This site asks a binder to cover exposed hydrophobic side chains on a helical surface while satisfying the acidic, basic and polar groups around them. The target is 2-amino-4-hydroxy-6-hydroxymethyldihydropteridine pyrophosphokinase from Bacteroidales, and the binder is a nanobody. Every structure and binding outcome here is computed, not measured.

Target sequence: MSGRNKFTDMPQPNILIIGMGSNHNAAANLEMARQELKKRYPQTVFSNVRDTEPVGFKRNTALFTNQLALLKTEDDIPAVRSFLKSLEQLAQRTAADKANEIVRLDLDILQANETIIKKEELQRSYYQDALSELPRF

Starting nanobody: QVQLVESGGGLVQPGGSLRLSCVDSRSSVSDSLLNWYRQAPGKERELVAALTLSGGLVYADSVKGRFTISRDNAKNTVYLQMRDLKPEDTAVYYCNLISIYSTEPAPWGQGTQVTVSS

Numbering is sequential along each chain, not by antibody convention. At the start, the binder's CDR2 residues Thr52, Leu53 and Ser54 hydrogen-bond to target Glu36, while its Leu47 and Val58 rest against target Leu90. CDR3 meets target Arg40, Asp75 and Ser82. All mutations are in the binder.

## Variant 1: positions 52 and 102

For Thr52→Ser/Ser102→Gly, the predicted call is much weaker binding than the starting design. No reliable binding mode emerges. Serine keeps the hydroxyl that bonds to target Glu36 but lacks threonine's methyl, while glycine may loosen the backbone that bonds to target Arg40. Either could be responsible.

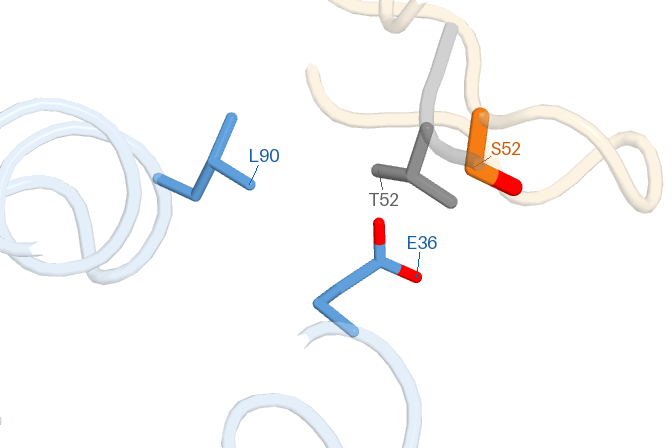
Thr52→Ser overlaid on the earlier pose near target Glu36 and Leu90, with the old side chain gray, the new one orange and target residues blue. In every panel, a dashed line is a polar contact in that particular model; the discussion ignores those that don't recur across predictions.

## Variant 2: position 98

Ile98→Pro is computed to bind far more weakly. Isoleucine only grazes target Phe83 and Ser86, yet the variant cannot be placed with confidence. Proline removes a backbone NH and restricts the chain, which may distort the base of CDR3.

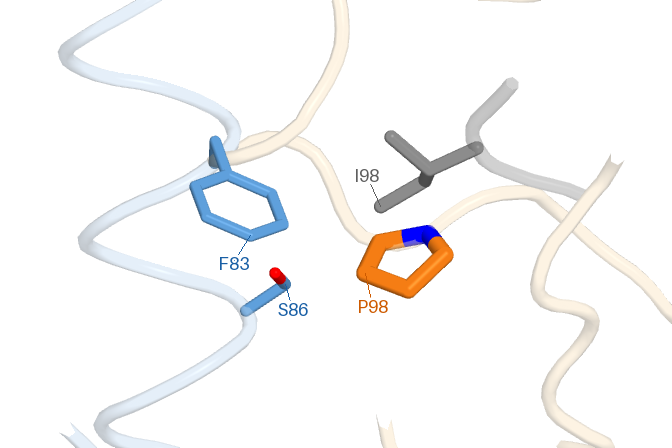
Ile98→Pro overlaid on the earlier pose, with target Phe83 and Ser86.

## Variant 3: positions 99 and 105

On this prediction, Ser99→Thr/Pro105→Ala would make binding much weaker. Originally the serine brushes target Arg40 and the proline lies against target Ser82. Adding a branch and removing a ring could each reshape CDR3, but the uncertain pose leaves the cause open.

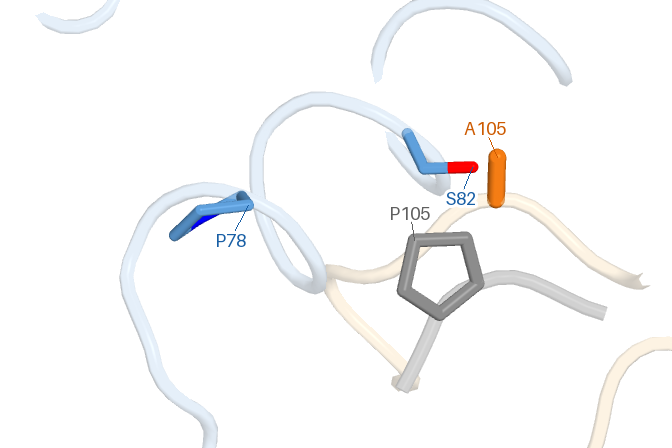
Pro105→Ala overlaid on the earlier pose, with target Pro78 and Ser82.

## Variant 4: positions 54 and 59

After Ser54→Ile/Tyr59→Phe, predicted affinity is far lower, and the docking is unreliable. Serine bonds to target Glu36 through both backbone and hydroxyl, and isoleucine has no hydroxyl. That seems the likelier cost, since tyrosine bonds to target Gln92 through backbone atoms that phenylalanine shares.

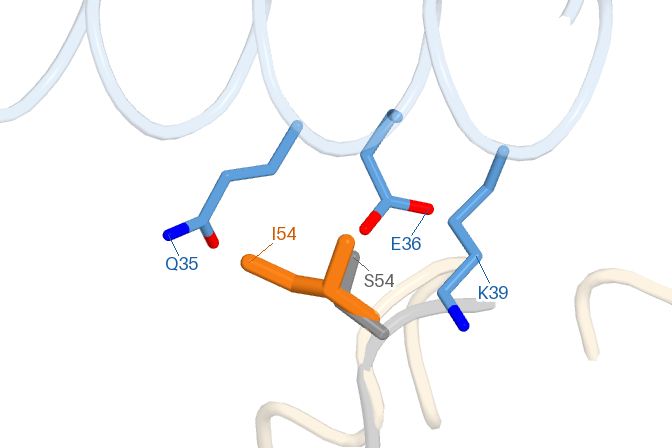
Ser54→Ile overlaid on the earlier pose, with target Gln35, Glu36 and Lys39.

## Variant 5: position 53

With Leu53→His, the modelled nanobody ends up binding much worse. Leucine nestles against target Lys39, Arg40 and Phe83, where long side-chain stems and a phenyl ring offer nonpolar surface. Histidine yields no dependable pose, perhaps because its flat, polar ring fits that surface poorly.

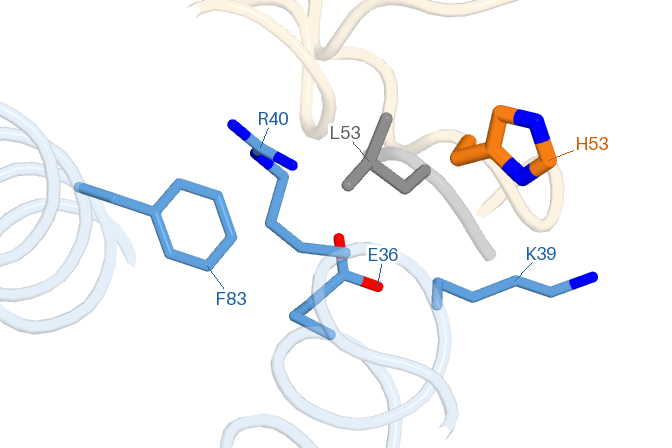
Leu53→His overlaid on the earlier pose, with target Glu36, Lys39, Arg40 and Phe83.

## Variant 6: position 53

The predicted call on Leu53→Asn is sharply reduced binding, with no settled placement. Asparagine roughly keeps leucine's shape but ends in a polar amide, which suggests that the contact with target Lys39, Arg40 and Phe83 needs hydrophobic character.

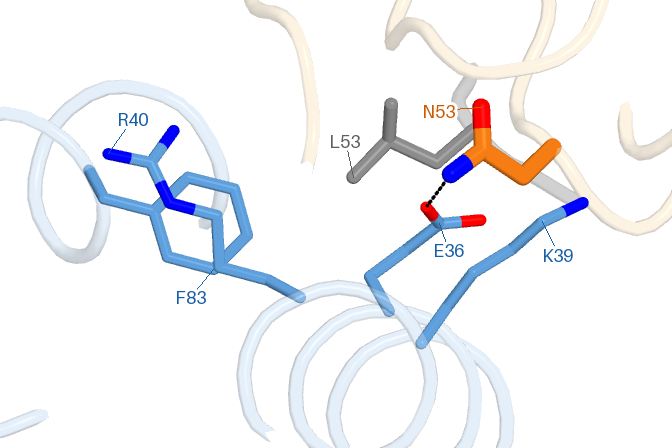
Leu53→Asn beside target Glu36, Lys39, Arg40 and Phe83.

## Variant 7: positions 53 and 100

Computed binding for Leu53→Lys/Ile100→Tyr is far weaker, and the complex is poorly defined. Lysine would bring positive charge beside target Lys39 and Arg40, while tyrosine adds bulk where isoleucine leans on that same arginine. Repulsion and crowding are both plausible.

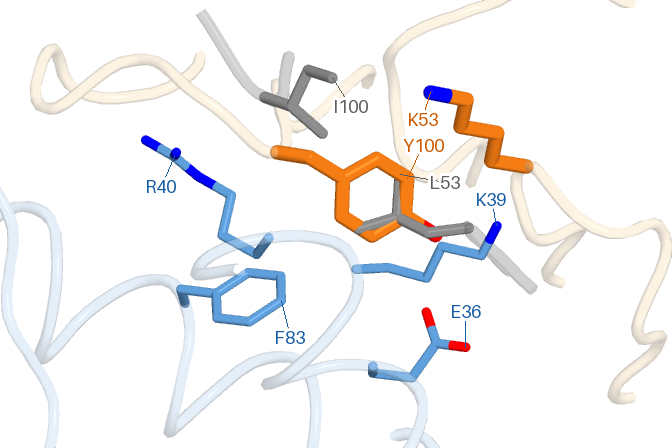
Leu53→Lys/Ile100→Tyr overlaid on the earlier pose, with target Glu36, Lys39, Arg40 and Phe83.

## Variant 8: positions 33 and 105

As modelled, Leu33→Gln/Pro105→Glu would weaken binding greatly. The CDR1 leucine lightly touches target Phe83, Ser86 and Leu90, and the proline meets target Ser82. Glutamine may suit that largely nonpolar patch poorly, but paired mutations and an unreliable pose prevent assigning blame.

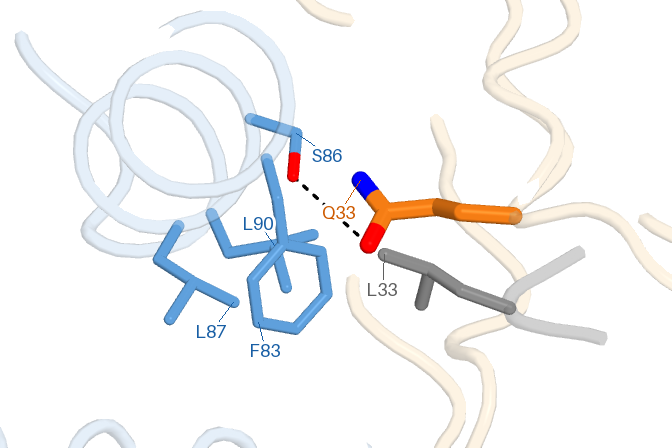
Leu33→Gln beside target Phe83, Ser86, Leu87 and Leu90.

## Variant 9: positions 53 and 54

After Leu53→Val/Ser54→Thr, expected affinity is much lower. Both mutations are conservative, yet no convincing complex results. Valine may fall short of target Phe83, and threonine's extra methyl may disturb the hydrogen bonding to target Glu36.

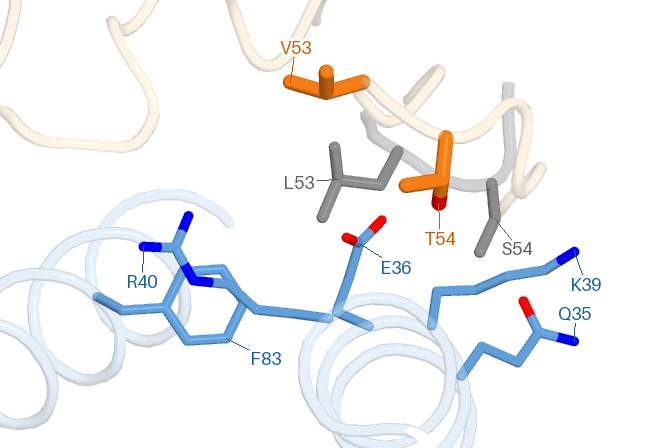
Leu53→Val/Ser54→Thr beside target Gln35, Glu36, Lys39, Arg40 and Phe83.

## Variant 10: positions 56 and 98

With Gly56→Arg/Ile98→Leu, the nanobody is predicted to bind better than the starting design. Where glycine has no steady contact, arginine lies against target Met32 and hydrogen-bonds to target Gln35. Leucine, branching farther from the backbone than isoleucine, turns a glancing touch on target Phe83 into real packing. Either could supply the gain, and both carry forward in the best design so far.

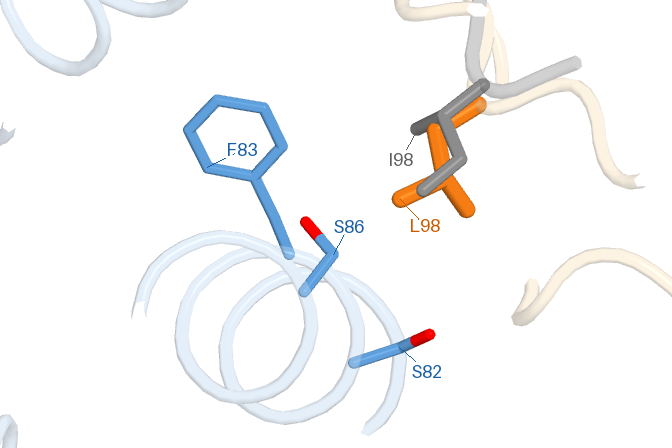
Ile98→Leu beside target Ser82, Phe83 and Ser86.

## Variant 11: position 54

For Ser54→His, the predicted call is much weaker binding than the best design so far. Serine's backbone and hydroxyl both engage target Glu36, whereas histidine leaves the pose unresolved. Histidine can also donate a hydrogen bond, so size and geometry probably matter here alongside polarity.

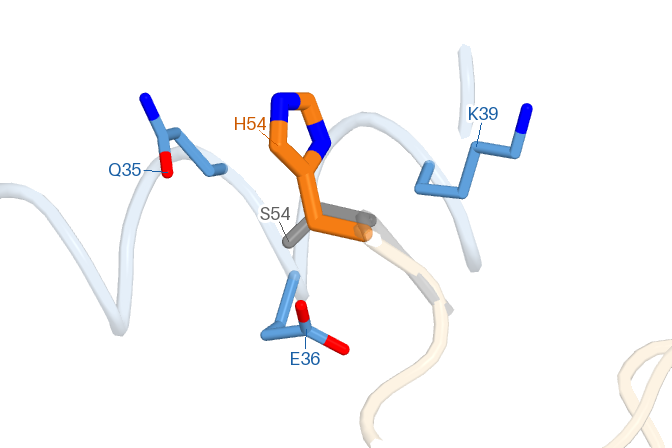
Ser54→His beside target Gln35, Glu36 and Lys39.

## Variant 12: position 52

Thr52→Ala is computed to give far weaker binding, with no trustworthy pose. In the best design so far, threonine hydrogen-bonds to target Glu36 and sits against both it and target Leu90. Alanine lacks the hydroxyl and the reach, so it probably fills neither role.

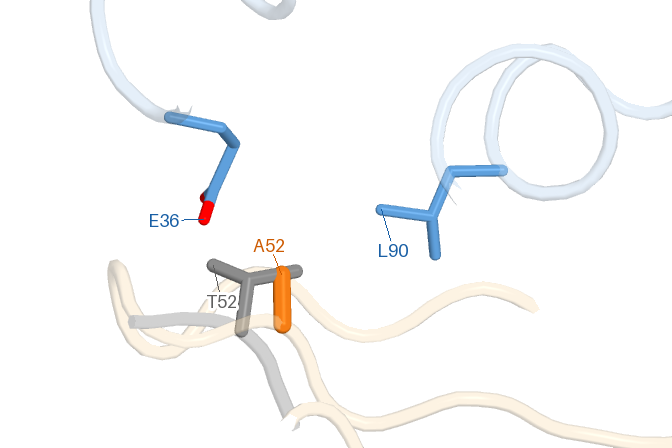
Thr52→Ala beside target Glu36 and Leu90.

## Variant 13: positions 55 and 105

On this prediction, Gly55→Glu/Pro105→Glu would make binding stronger. Binder position 55 has no lasting contact before or after. At 105, proline's packing against target Pro78 and Ser82 gives way to light contact with these and with target Asp76 and Ala79.

The gains lie elsewhere: binder Asn35 hydrogen-bonds to target Ser86, and binder Thr103 meets target Glu74 and forms a backbone-to-backbone hydrogen bond with target Asp76. Replacing proline may let CDR3 settle differently, though neither mutation is isolated. Both carry forward. Tolerance of Glu105 here also casts suspicion on Leu33→Gln in variant 8.

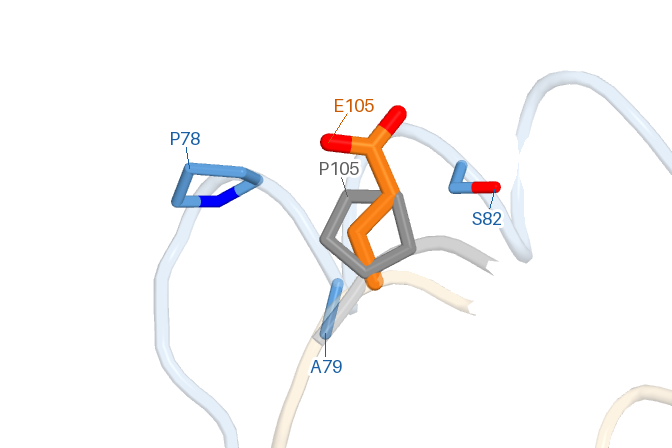
Pro105→Glu beside target Pro78, Ala79 and Ser82.

## Variant 14: positions 58 and 104

After Val58→Ser/Glu104→Arg, predicted affinity is lower than for the best design so far. Glutamate only skims target Asp76 and Ala79, whereas arginine rests on the aspartate and forms a salt bridge with it. Serine, however, gives up most of valine's packing against target Leu90 and Gln92. That loss appears to outweigh the new charge pair.

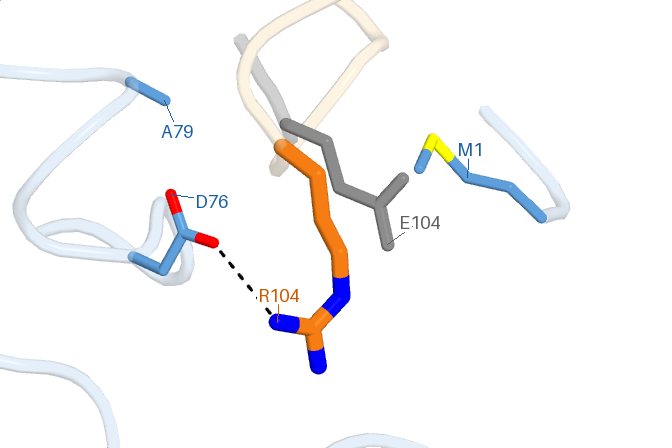
Glu104→Arg beside target Met1, Asp76 and Ala79.

## Variant 15: positions 98 and 99

With Leu98→Ile/Ser99→Asp, the modelled nanobody ends up binding much worse. Isoleucine still lies against target Phe83, and aspartate, like serine, only brushes target Arg40, forming no salt bridge. These local contacts explain little, but binder Asn35 loses its hydrogen bond to target Ser86, suggesting a shift in fit.

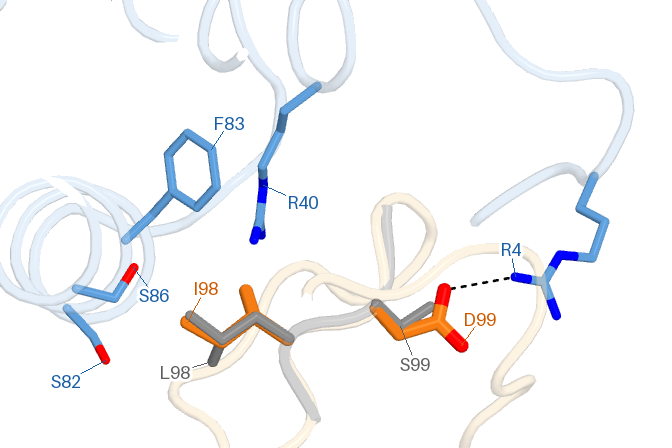
Leu98→Ile/Ser99→Asp beside target Arg4, Arg40, Ser82, Phe83 and Ser86.

## Variant 16: positions 53 and 105

The predicted call on Leu53→Met/Glu105→Val is greatly reduced binding, and the nanobody's placement becomes doubtful. Methionine is hydrophobic but may not reproduce leucine's branched fit against target Lys39, Arg40 and Phe83. Valine replaces a glutamate in only light contact around target Pro78, though it could still alter CDR3's shape.

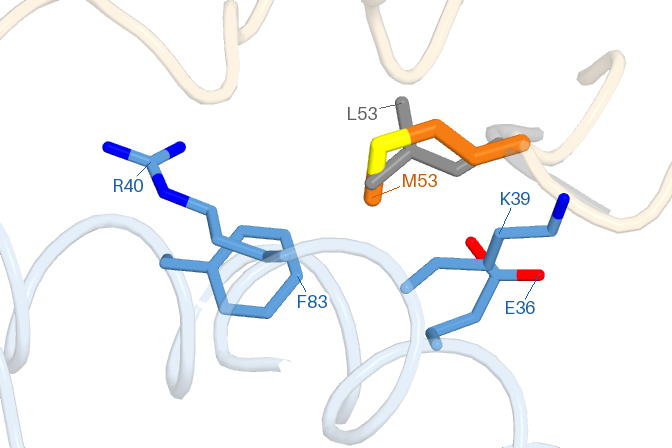
Leu53→Met beside target Glu36, Lys39, Arg40 and Phe83.

## Variant 17: position 98

Computed binding for Leu98→Pro is far weaker. Leucine's packing against target Phe83 dwindles to glancing contacts with target Arg40, Phe83 and Ser86, and the bond from binder Asn35 to target Ser86 disappears. As in variant 2, proline seems to suit the base of CDR3 poorly.

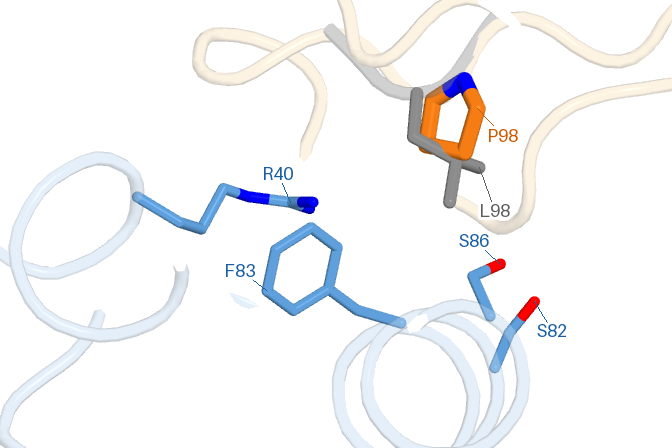
Leu98→Pro beside target Arg40, Ser82, Phe83 and Ser86.

## Variant 18: position 104

As modelled, Glu104→Lys would make binding stronger than in the best design so far. Glutamate makes only faint contact with target Asp76 and Ala79, while lysine forms a salt bridge with the aspartate. This lone mutation probably helps by exchanging like-charge repulsion for attraction, and it is kept.

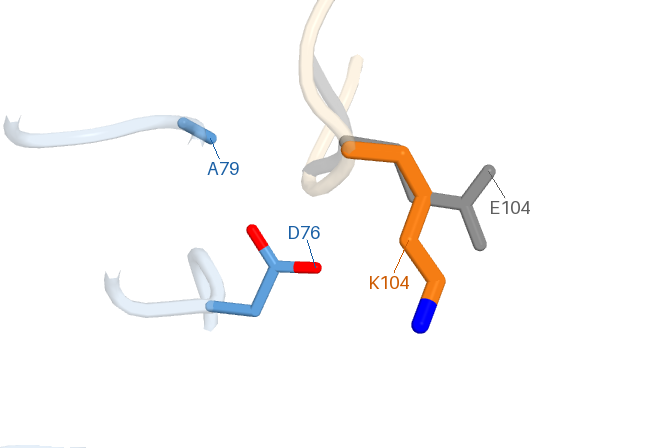
Glu104→Lys beside target Asp76 and Ala79.

## The best design and what the target favors

Variant 18 is the best overall. It carries Gly55→Glu/Gly56→Arg/Ile98→Leu/Glu104→Lys/Pro105→Glu and is predicted to bind far better than the starting design, with a confidently modelled interface.

Final nanobody: QVQLVESGGGLVQPGGSLRLSCVDSRSSVSDSLLNWYRQAPGKERELVAALTLSERLVYADSVKGRFTISRDNAKNTVYLQMRDLKPEDTAVYYCNLLSIYSTKEAPWGQGTQVTVSS

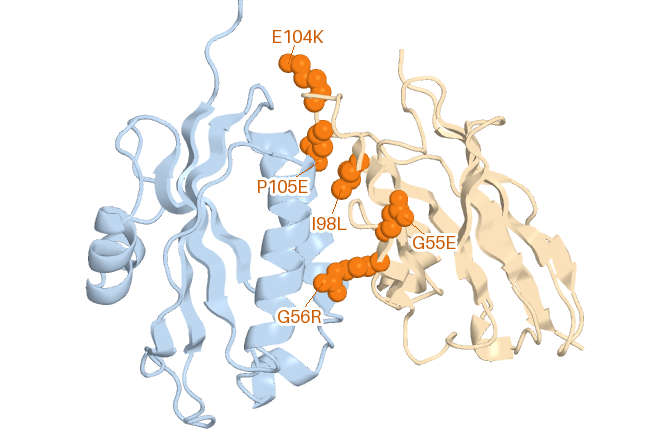
The whole final complex, with the target pale blue, the binder pale orange and side chains that differ from the start as orange spheres.

The predictions favor a CDR2 that holds target Glu36 with the small hydroxyl side chains of Thr52 and Ser54, and sets Leu53 against target Lys39, Arg40 and Phe83. They also favor aliphatic cover for the hydrophobic patch, with binder Leu33 and Leu98 on target Phe83, and binder Leu47 and Val58 on target Leu90.

Around this core, the clearest predicted gain is a lysine at binder position 104 facing target Asp76. The favored design also has binder Arg56 reaching target Met32 and Gln35, binder Asn35 bonding to target Ser86, and the CDR3 backbone bonding to target Arg40 and Asp76, although their separate contributions are untested.

The predictions argue against removing the hydroxyl at binder position 52, adding bulk at 54, placing proline at 98 and, less certainly, making 33 or 58 polar or changing Ser99. Binder Leu53 is best left alone, since every variant replacing it is predicted to bind far worse.